# Substitutions in a nanobody designed against a DUF4440 protein

The target is a DUF4440 domain-containing protein from Actinomycetota.

Target sequence: MDTEATRQLVQRFLEARAANDAGAMTALLSEDASWYPPPSMGIGPFEGRDAAVAALAGGAIGKVLDVDTIERTLHKIIADGDTAVALQRVTGKIRKGGDYRNEYAWVYTCQDGKITRLDEYADSLYAARAFGLVTS

Starting nanobody, numbered sequentially along the chain: QVQLAESGGGLVQPGGSLRLSCSASGGTDDIFNMGWYRQAPGKQRELVASITFGRRDRTNYADSVKGRFTISRDNVEKRVYLEMNNLKPEDTAVYYCNAVDLRKMYWGQGTQVTVSS

Folding the sequences together gives this model.
Amino acid sequence: MDTEATRQLVQRFLEARAANDAGAMTALLSEDASWYPPPSMGIGPFEGRDAAVAALAGGAIGKVLDVDTIERTLHKIIADGDTAVALQRVTGKIRKGGDYRNEYAWVYTCQDGKITRLDEYADSLYAARAFGLVTS
Amino acid sequence: QVQLAESGGGLVQPGGSLRLSCSASGGTDDIFNMGWYRQAPGKQRELVASITFGRRDRTNYADSVKGRFTISRDNVEKRVYLEMNNLKPEDTAVYYCNAVDLRKMYWGQGTQVTVSS
């Protein structure tokens, strides 16, 4: 795909995510599309479009954060050919108490007008502590 | 291992109603989403409806069922219901319950819904 087509595809997907619109997300993902959270988090991967959409639209993050308080701020999208990286801040209230604030890089791999892979990167140590997945 | 048990399928005339039920058991604490998919002969499996298990219910519906189907959940248990009203022949399919936890997606065995005069 050309770079601008890739950027626009990812922009539409980010809008679908913000709307929590499973149908819109499904339309933008290939059937085999998969979401890979940071490996050390012990979350996922969610392989295949149905699993990926259910996890993204269903709010896997909602096990830890109050989904009604989640705010995502897009800093930029860097696109080159079939790949785009969305840089964004996520804030919200932790259900067990306290505030969450993290910086994310989401790498979108695209082919034939569809997203085929979502790789998530963040401050994983911070996230793991906030999610109760590690103790010091 | 999460296990899903569906019930409520059957044969119904066009315009009729059915209620599907699904319960999850076996290590359910991390389940955050449950829902229903369907697969008609010769077609790909499609999302029908889904609902979150959080402080508030967040739902998604396929366009083809909006206004006719309603998904709901038990407030305490990992159990979901699908109220299907004004059923049409094109709703004929095997309906699969699914659940998503932090590790993966789980599927039930499926229940047949047949809408025929």

Every structure and effect described here is a computed prediction, and none rests on a measurement.

1. The first mutant changes the nanobody's arginine 55 to tyrosine in CDR2 and leucine 102 to isoleucine in CDR3. The pair is predicted to be tolerated, with binding about unchanged. Arg55 forms salt bridges with target Asp66 and Asp68, whereas Tyr55 rests against target Asp66 and Arg95 and makes a backbone hydrogen bond to Gly62. Ile102 keeps the backbone hydrogen bond to target Gly44 and adds contact with Ile43. Gains and losses may cancel, and the starting design remains the baseline, the best design so far, from which each mutant is made.

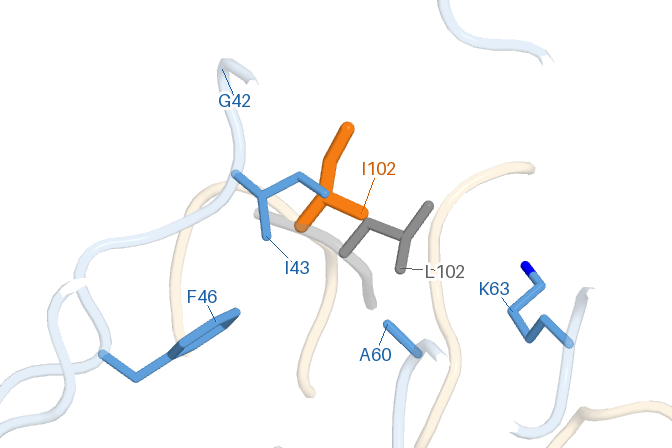
Leucine 102 to isoleucine is shown with the old side chain gray, the new one orange, and target residues including Ile43, Phe46 and Ala60 blue. The close-ups each come from a single predicted structure, whose polar contacts are dashed; the description keeps to bonds found in a majority of the models.

2. Changing phenylalanine 32 to tyrosine in CDR1 is predicted to weaken binding greatly. Phe32 lies against target Ala55, Gly58, Gly59, Ala60 and Lys63, where mostly small residues let a flat ring approach the backbone. The mutant cannot be placed reliably on the target. The added hydroxyl may be hard to accommodate in these surroundings, and Phe32 stays.

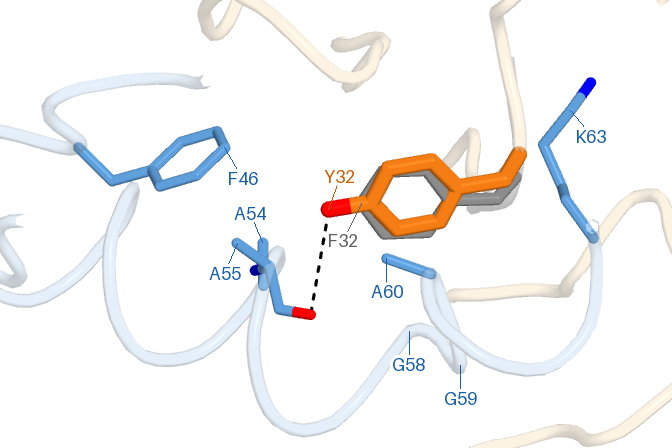
Phenylalanine 32 to tyrosine is shown with target Phe46, Ala55, Gly58, Gly59 and Lys63.

3. With glycine 54 to isoleucine in CDR2 and methionine 105 to glutamate in CDR3, the modelled interaction gets much weaker. In the baseline, Gly54 grazes target Arg95 and Met105 leans on target Asp50 and Ala51; the mutant has no dependable binding arrangement. Isoleucine could strain the loop, or glutamate could be repelled by Asp50, but the two effects cannot be separated. Both substitutions are discarded.

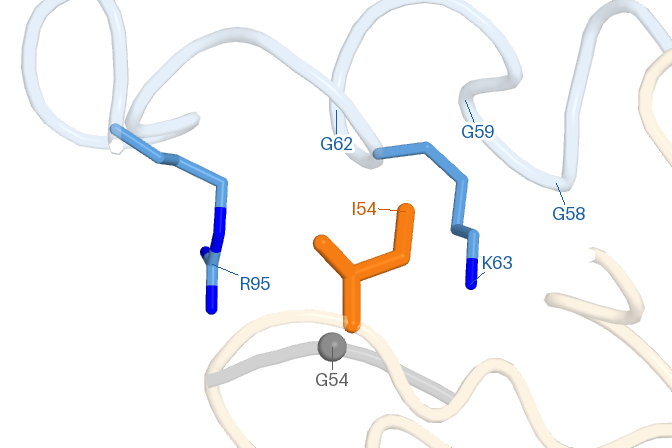
Glycine 54 to isoleucine is shown near target Gly58, Gly62, Lys63 and Arg95.

4. A mutant combining arginine 56 to lysine in CDR2 with lysine 104 to tryptophan in CDR3 is predicted to bind more weakly. Lys56 preserves the packing and salt bridge with target Asp68. Lys104 has a marginal contact with target Phe46, but the larger tryptophan finds no consistent partner. Nanobody Phe32, Asn33 and Thr52 also lose contact with target Gly58, suggesting a disturbance beyond the substituted sites. The baseline stands.

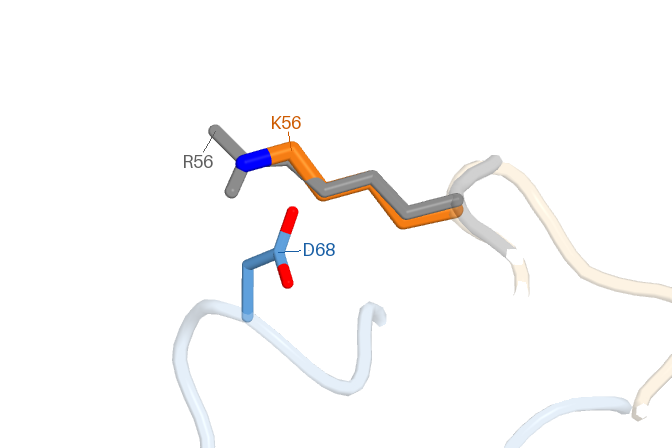
Arginine 56 to lysine is shown beside target Asp68.

5. Substituting arginine 56 to threonine is predicted to be advantageous. The salt bridge to target Asp68 disappears, and the short, neutral threonine only just reaches that residue. The contacts therefore do not explain the gain, although an exposed salt bridge can contribute little once the costs of shedding water and ordering a long side chain are paid. The mutant with Thr56 becomes the baseline.

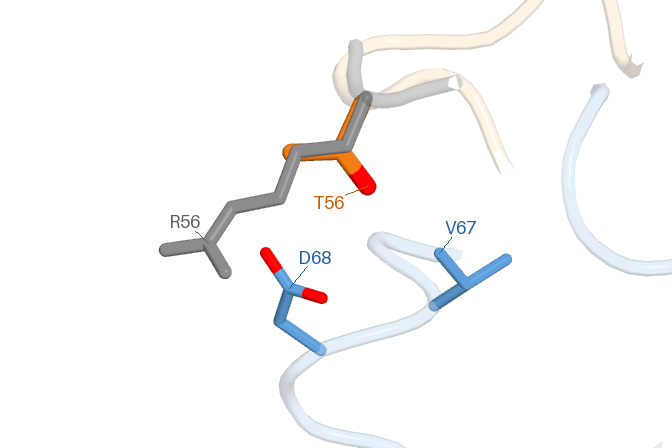
Arginine 56 to threonine is shown with target Val67 and Asp68.

6. Together, leucine 102 to alanine and lysine 104 to arginine are predicted to diminish binding sharply. Ala102 retains the hydrogen bond to target Gly44, which needs only backbone atoms. Arg104 makes no lasting contact, and nanobody Val100 parts from target Ala55. Keeping that bond and the positive charge is evidently insufficient, perhaps because hydrophobic bulk at 102 or lysine itself at 104 helps shape CDR3. Neither substitution is kept.

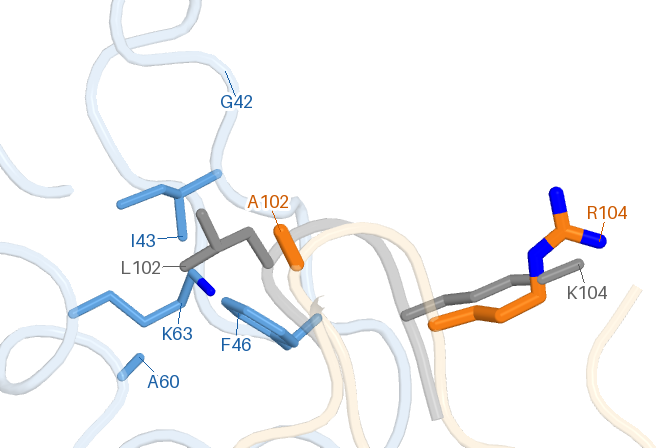
Leucine 102 to alanine and lysine 104 to arginine are shown with target Ile43, Phe46 and Ala60.

7. The single substitution leucine 102 to methionine is predicted to weaken binding. Methionine keeps the backbone bond to target Gly44 and adds contacts with Ile43 and Ala60, so the contacts alone do not account for the decline. Its more flexible side chain may cost more to immobilize. Leu102 is retained.

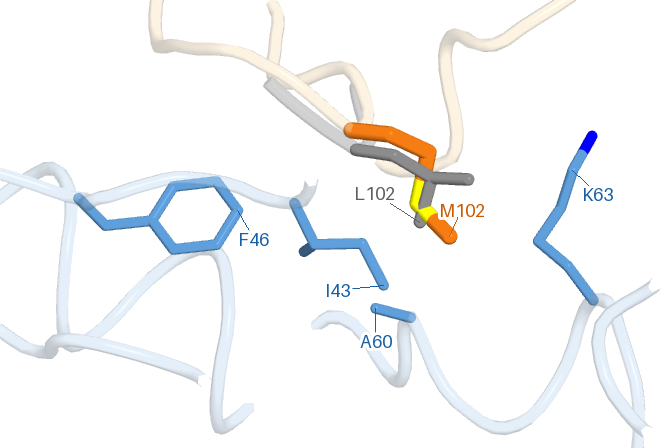
Leucine 102 to methionine is shown among target Ile43, Phe46, Ala60 and Lys63.

8. When phenylalanine 32 to valine accompanies aspartate 101 to tyrosine in CDR3, the modelled interaction gets weaker. The nanobody sits differently on the target, with Val32 meeting only target Ala57 in place of the broad patch under the ring. Asp101 skims target Phe46, while Tyr101 has no stable contact. Valine may be too small to hold the original orientation, though the tyrosine could also contribute. The baseline is unchanged.

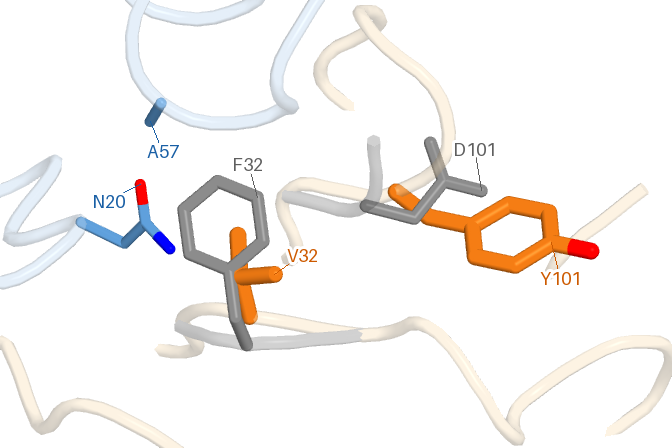
Phenylalanine 32 to valine and aspartate 101 to tyrosine are shown with target Asn20 and Ala57, the old binder overlaid on the new pose.

9. Pairing phenylalanine 32 to tyrosine with threonine 52 to alanine in CDR2 is predicted to be damaging. Tyr32 covers the same target residues as phenylalanine and hydrogen bonds to the backbone of Ala55, while Ala52 maintains contact with target Gly58. These contacts offer no clear reason for the loss. Tyrosine fares less badly than in mutant 2, possibly because alanine leaves it room, but Thr56 also distinguishes the two mutants. The pair is dropped.

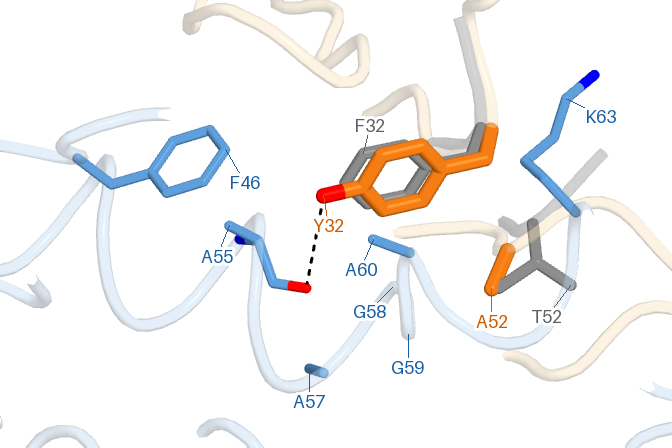
Phenylalanine 32 to tyrosine and threonine 52 to alanine are shown with target Ala55, Gly58, Ala60 and Lys63.

10. With arginine 55 to isoleucine, the nanobody is predicted to bind more weakly. In this baseline Arg55 forms a salt bridge with target Asp66, which isoleucine exchanges for contact with target Arg95. Losing the charge pair is a plausible cause. Tyrosine also loses it in mutant 1, but there the new contacts or the accompanying substitution may compensate. Arg55 stays.

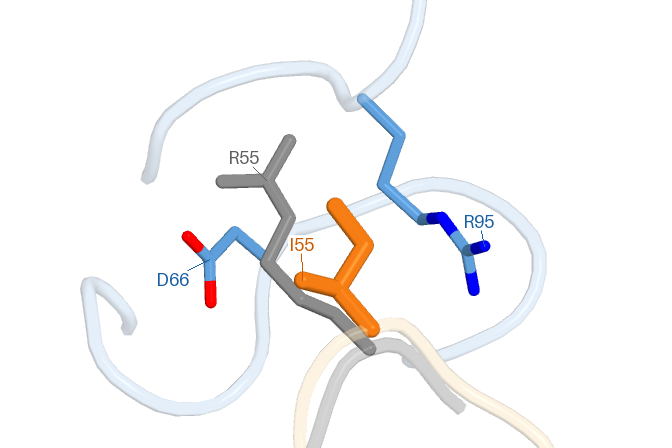
Arginine 55 to isoleucine is shown with target Asp66 and Arg95.

11. Changing arginine 103 to asparagine in CDR3 is predicted to be severely damaging. Arg103 only brushes target Gly42, Gly44, Pro45 and Phe46, and asparagine keeps faint contact with Gly42 and Pro45. Farther away, nanobody Phe32, Asn33 and Thr52 all separate from target Gly58. The arginine may thus help seat the nanobody despite its light contacts, and it is retained.

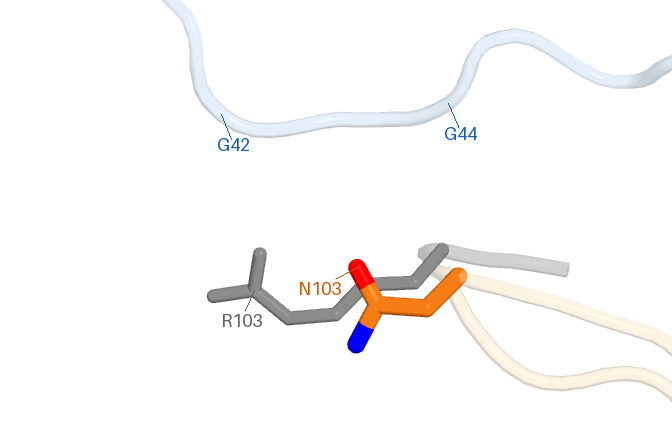
Arginine 103 to asparagine is shown near target Gly42 and Gly44.

12. The substitution lysine 104 to asparagine is predicted to diminish binding. The slight contact with target Phe46 is lost, as is that between nanobody Val100 and target Ala55. New contacts from nanobody Arg58 to target Asn20 and from nanobody Arg103 to target Gly42 apparently do not compensate. Lys104 may act indirectly through the shape of CDR3, which would also fit mutants 4 and 6. It remains in the baseline.

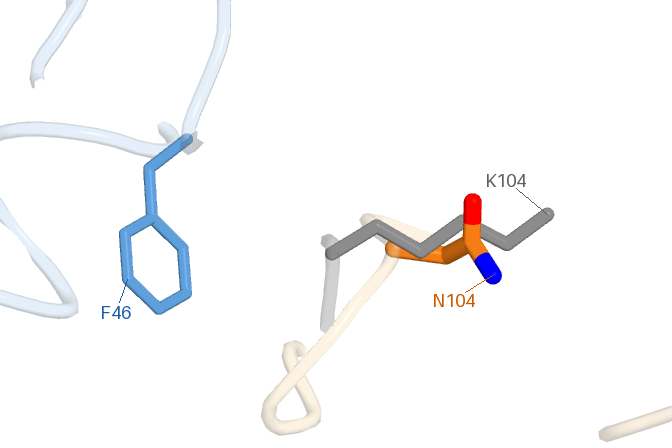
Lysine 104 to asparagine is shown beside target Phe46.

13. On changing phenylalanine 32 to aspartate, the modelled interaction gets far weaker. The ring that covers the target's alanine and glycine patch is gone, and no trustworthy complex emerges. A small, strongly hydrated carboxylate is probably a poor match for this largely nonpolar surface, even with target Lys63 nearby. The substitution is rejected.

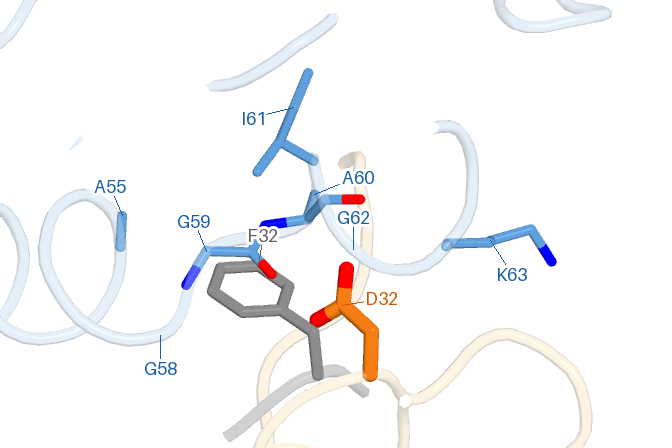
Phenylalanine 32 to aspartate is shown with target Ala55 and the stretch from Gly58 to Lys63.

14. The mutant carrying phenylalanine 32 to tryptophan and leucine 102 to isoleucine is predicted to bind much more weakly. Its position on the target is too uncertain to assign contacts. Because Ile102 is part of a tolerated pair in mutant 1, suspicion falls on the indole, which may be too large for the site Phe32 occupies, although tryptophan is not tested alone. Neither substitution is carried forward.

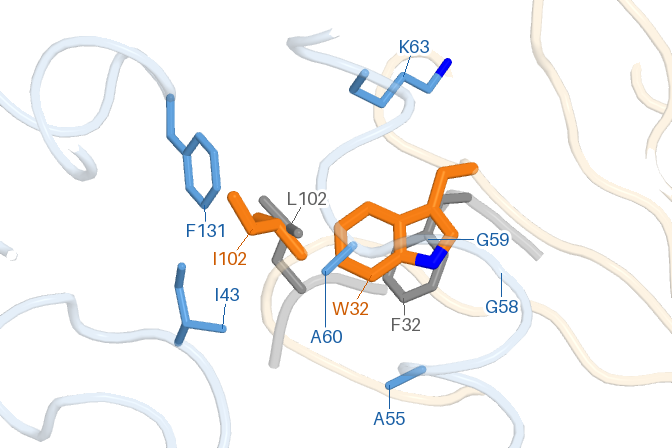
Phenylalanine 32 to tryptophan and leucine 102 to isoleucine are shown with target Ile43, Ala55, Ala60, Lys63 and Phe131.

15. Combining threonine 52 to valine with arginine 103 to histidine is predicted to weaken binding substantially. Val52 lacks the threonine hydroxyl and sits more loosely against target Gly58. His103 gains a hydrogen bond to the backbone of target Gly42, but nanobody Asn60 loses its bonds to the backbone of target Asn20 and Ala22, and nanobody Asn33 leaves Gly58. As in mutant 11, removing Arg103 coincides with distant losses, though valine may share responsibility. The baseline holds.

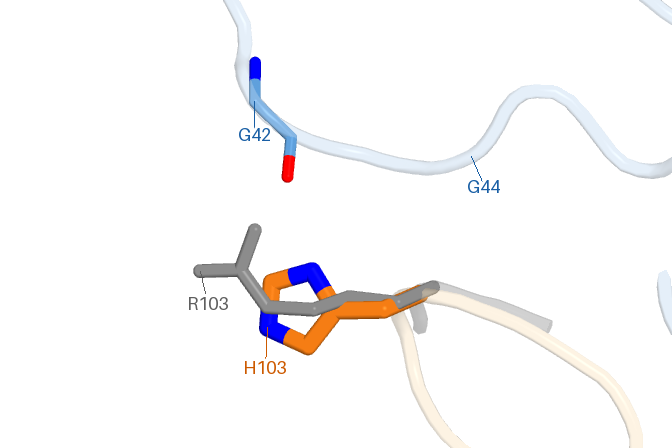
Arginine 103 to histidine is shown with target Gly42 and Gly44.

16. Introducing threonine 56 to glutamate and arginine 103 to aspartate is predicted to be highly damaging. Both original residues touch the target only lightly, yet the mutant settles into no reliable orientation. Glu56 would bring a negative charge near target Asp68, and Asp103 reverses the charge at an already sensitive position. Either could explain the result, and both are discarded.

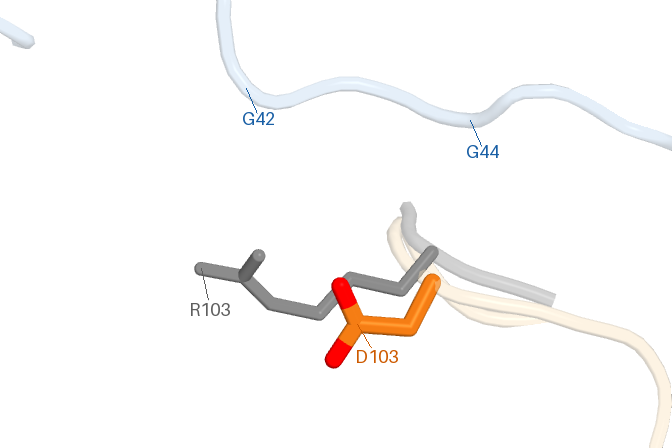
Arginine 103 to aspartate is shown near target Gly42 and Gly44, the mutant overlaid on the earlier design's pose.

17. Together, aspartate 30 to leucine in CDR1 and methionine 105 to arginine are predicted to strengthen binding. Asp30 scarcely reaches target Lys63, whereas Leu30 rests against it, plausibly along the lysine's hydrocarbon chain. Arg105 trades methionine's contacts with target Asp50 and Ala51 for a hydrogen bond to the backbone of Glu47, in an acidic neighborhood that may suit its charge. The nanobody shifts: its Ile31 backbone bonds to target Lys63, and its Phe32 gains target Phe46 and Ala54 while leaving Gly58 and Lys63. Neither substitution can be credited alone, and both enter the baseline.

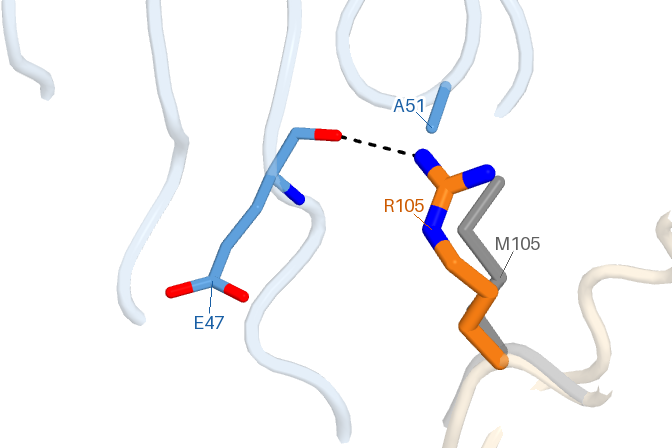
Methionine 105 to arginine is shown with target Glu47 and Ala51, the old binder overlaid on the new pose.

The best design overall is mutant 17, which carries aspartate 30 to leucine, arginine 56 to threonine and methionine 105 to arginine. It is predicted to bind far more tightly than the starting nanobody, and its interface is modelled with confidence.

Final sequence: QVQLAESGGGLVQPGGSLRLSCSASGGTDLIFNMGWYRQAPGKQRELVASITFGRTDRTNYADSVKGRFTISRDNVEKRVYLEMNNLKPEDTAVYYCNAVDLRKRYWGQGTQVTVSS

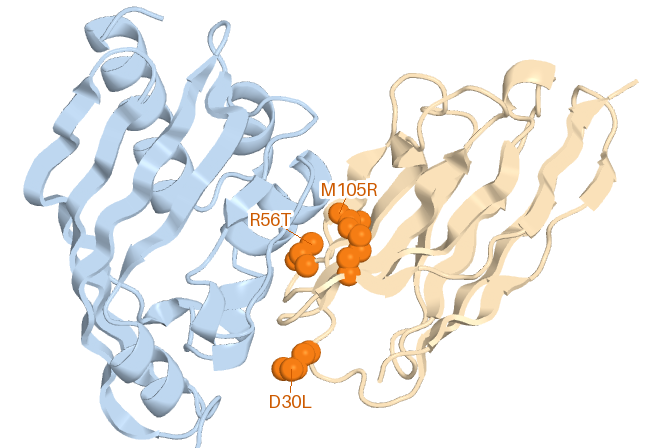
The final complex is shown with the target pale blue, the nanobody pale orange, and side chains that differ from the start as orange spheres.

Against this target, the predictions favor phenylalanine at nanobody position 32, covering target Phe46, Ala54, Ala55, Gly59 and Ala60. Nonpolar CDR3 residues extend this patch: Val100 meets target Phe46, and Leu102 meets target Ile43 and Ala60 while bonding to the backbone of Gly44. In CDR1, Leu30 and the backbones of Asp29 and Ile31 hold target Lys63.

Around this center, the predictions favor polar partners for the target's acidic residues. In the final model, nanobody Arg55 pairs with target Asp68, nanobody Ser50 and Asn60 hydrogen bond to target Asp50, and nanobody Arg105, favored jointly with Leu30, reaches the backbone of target Glu47. Not every possible salt bridge helps, since threonine is preferred to arginine at position 56.

The predictions argue against smaller, larger or more polar residues at nanobody position 32, methionine at 102, isoleucine at 55, and replacing Arg103 or Lys104, however slight their contacts look. Every mutant that adds an acidic residue is also predicted to bind far more weakly. Several of these warnings rest on paired substitutions, and all come from mutants made before the nanobody shifts to its final position.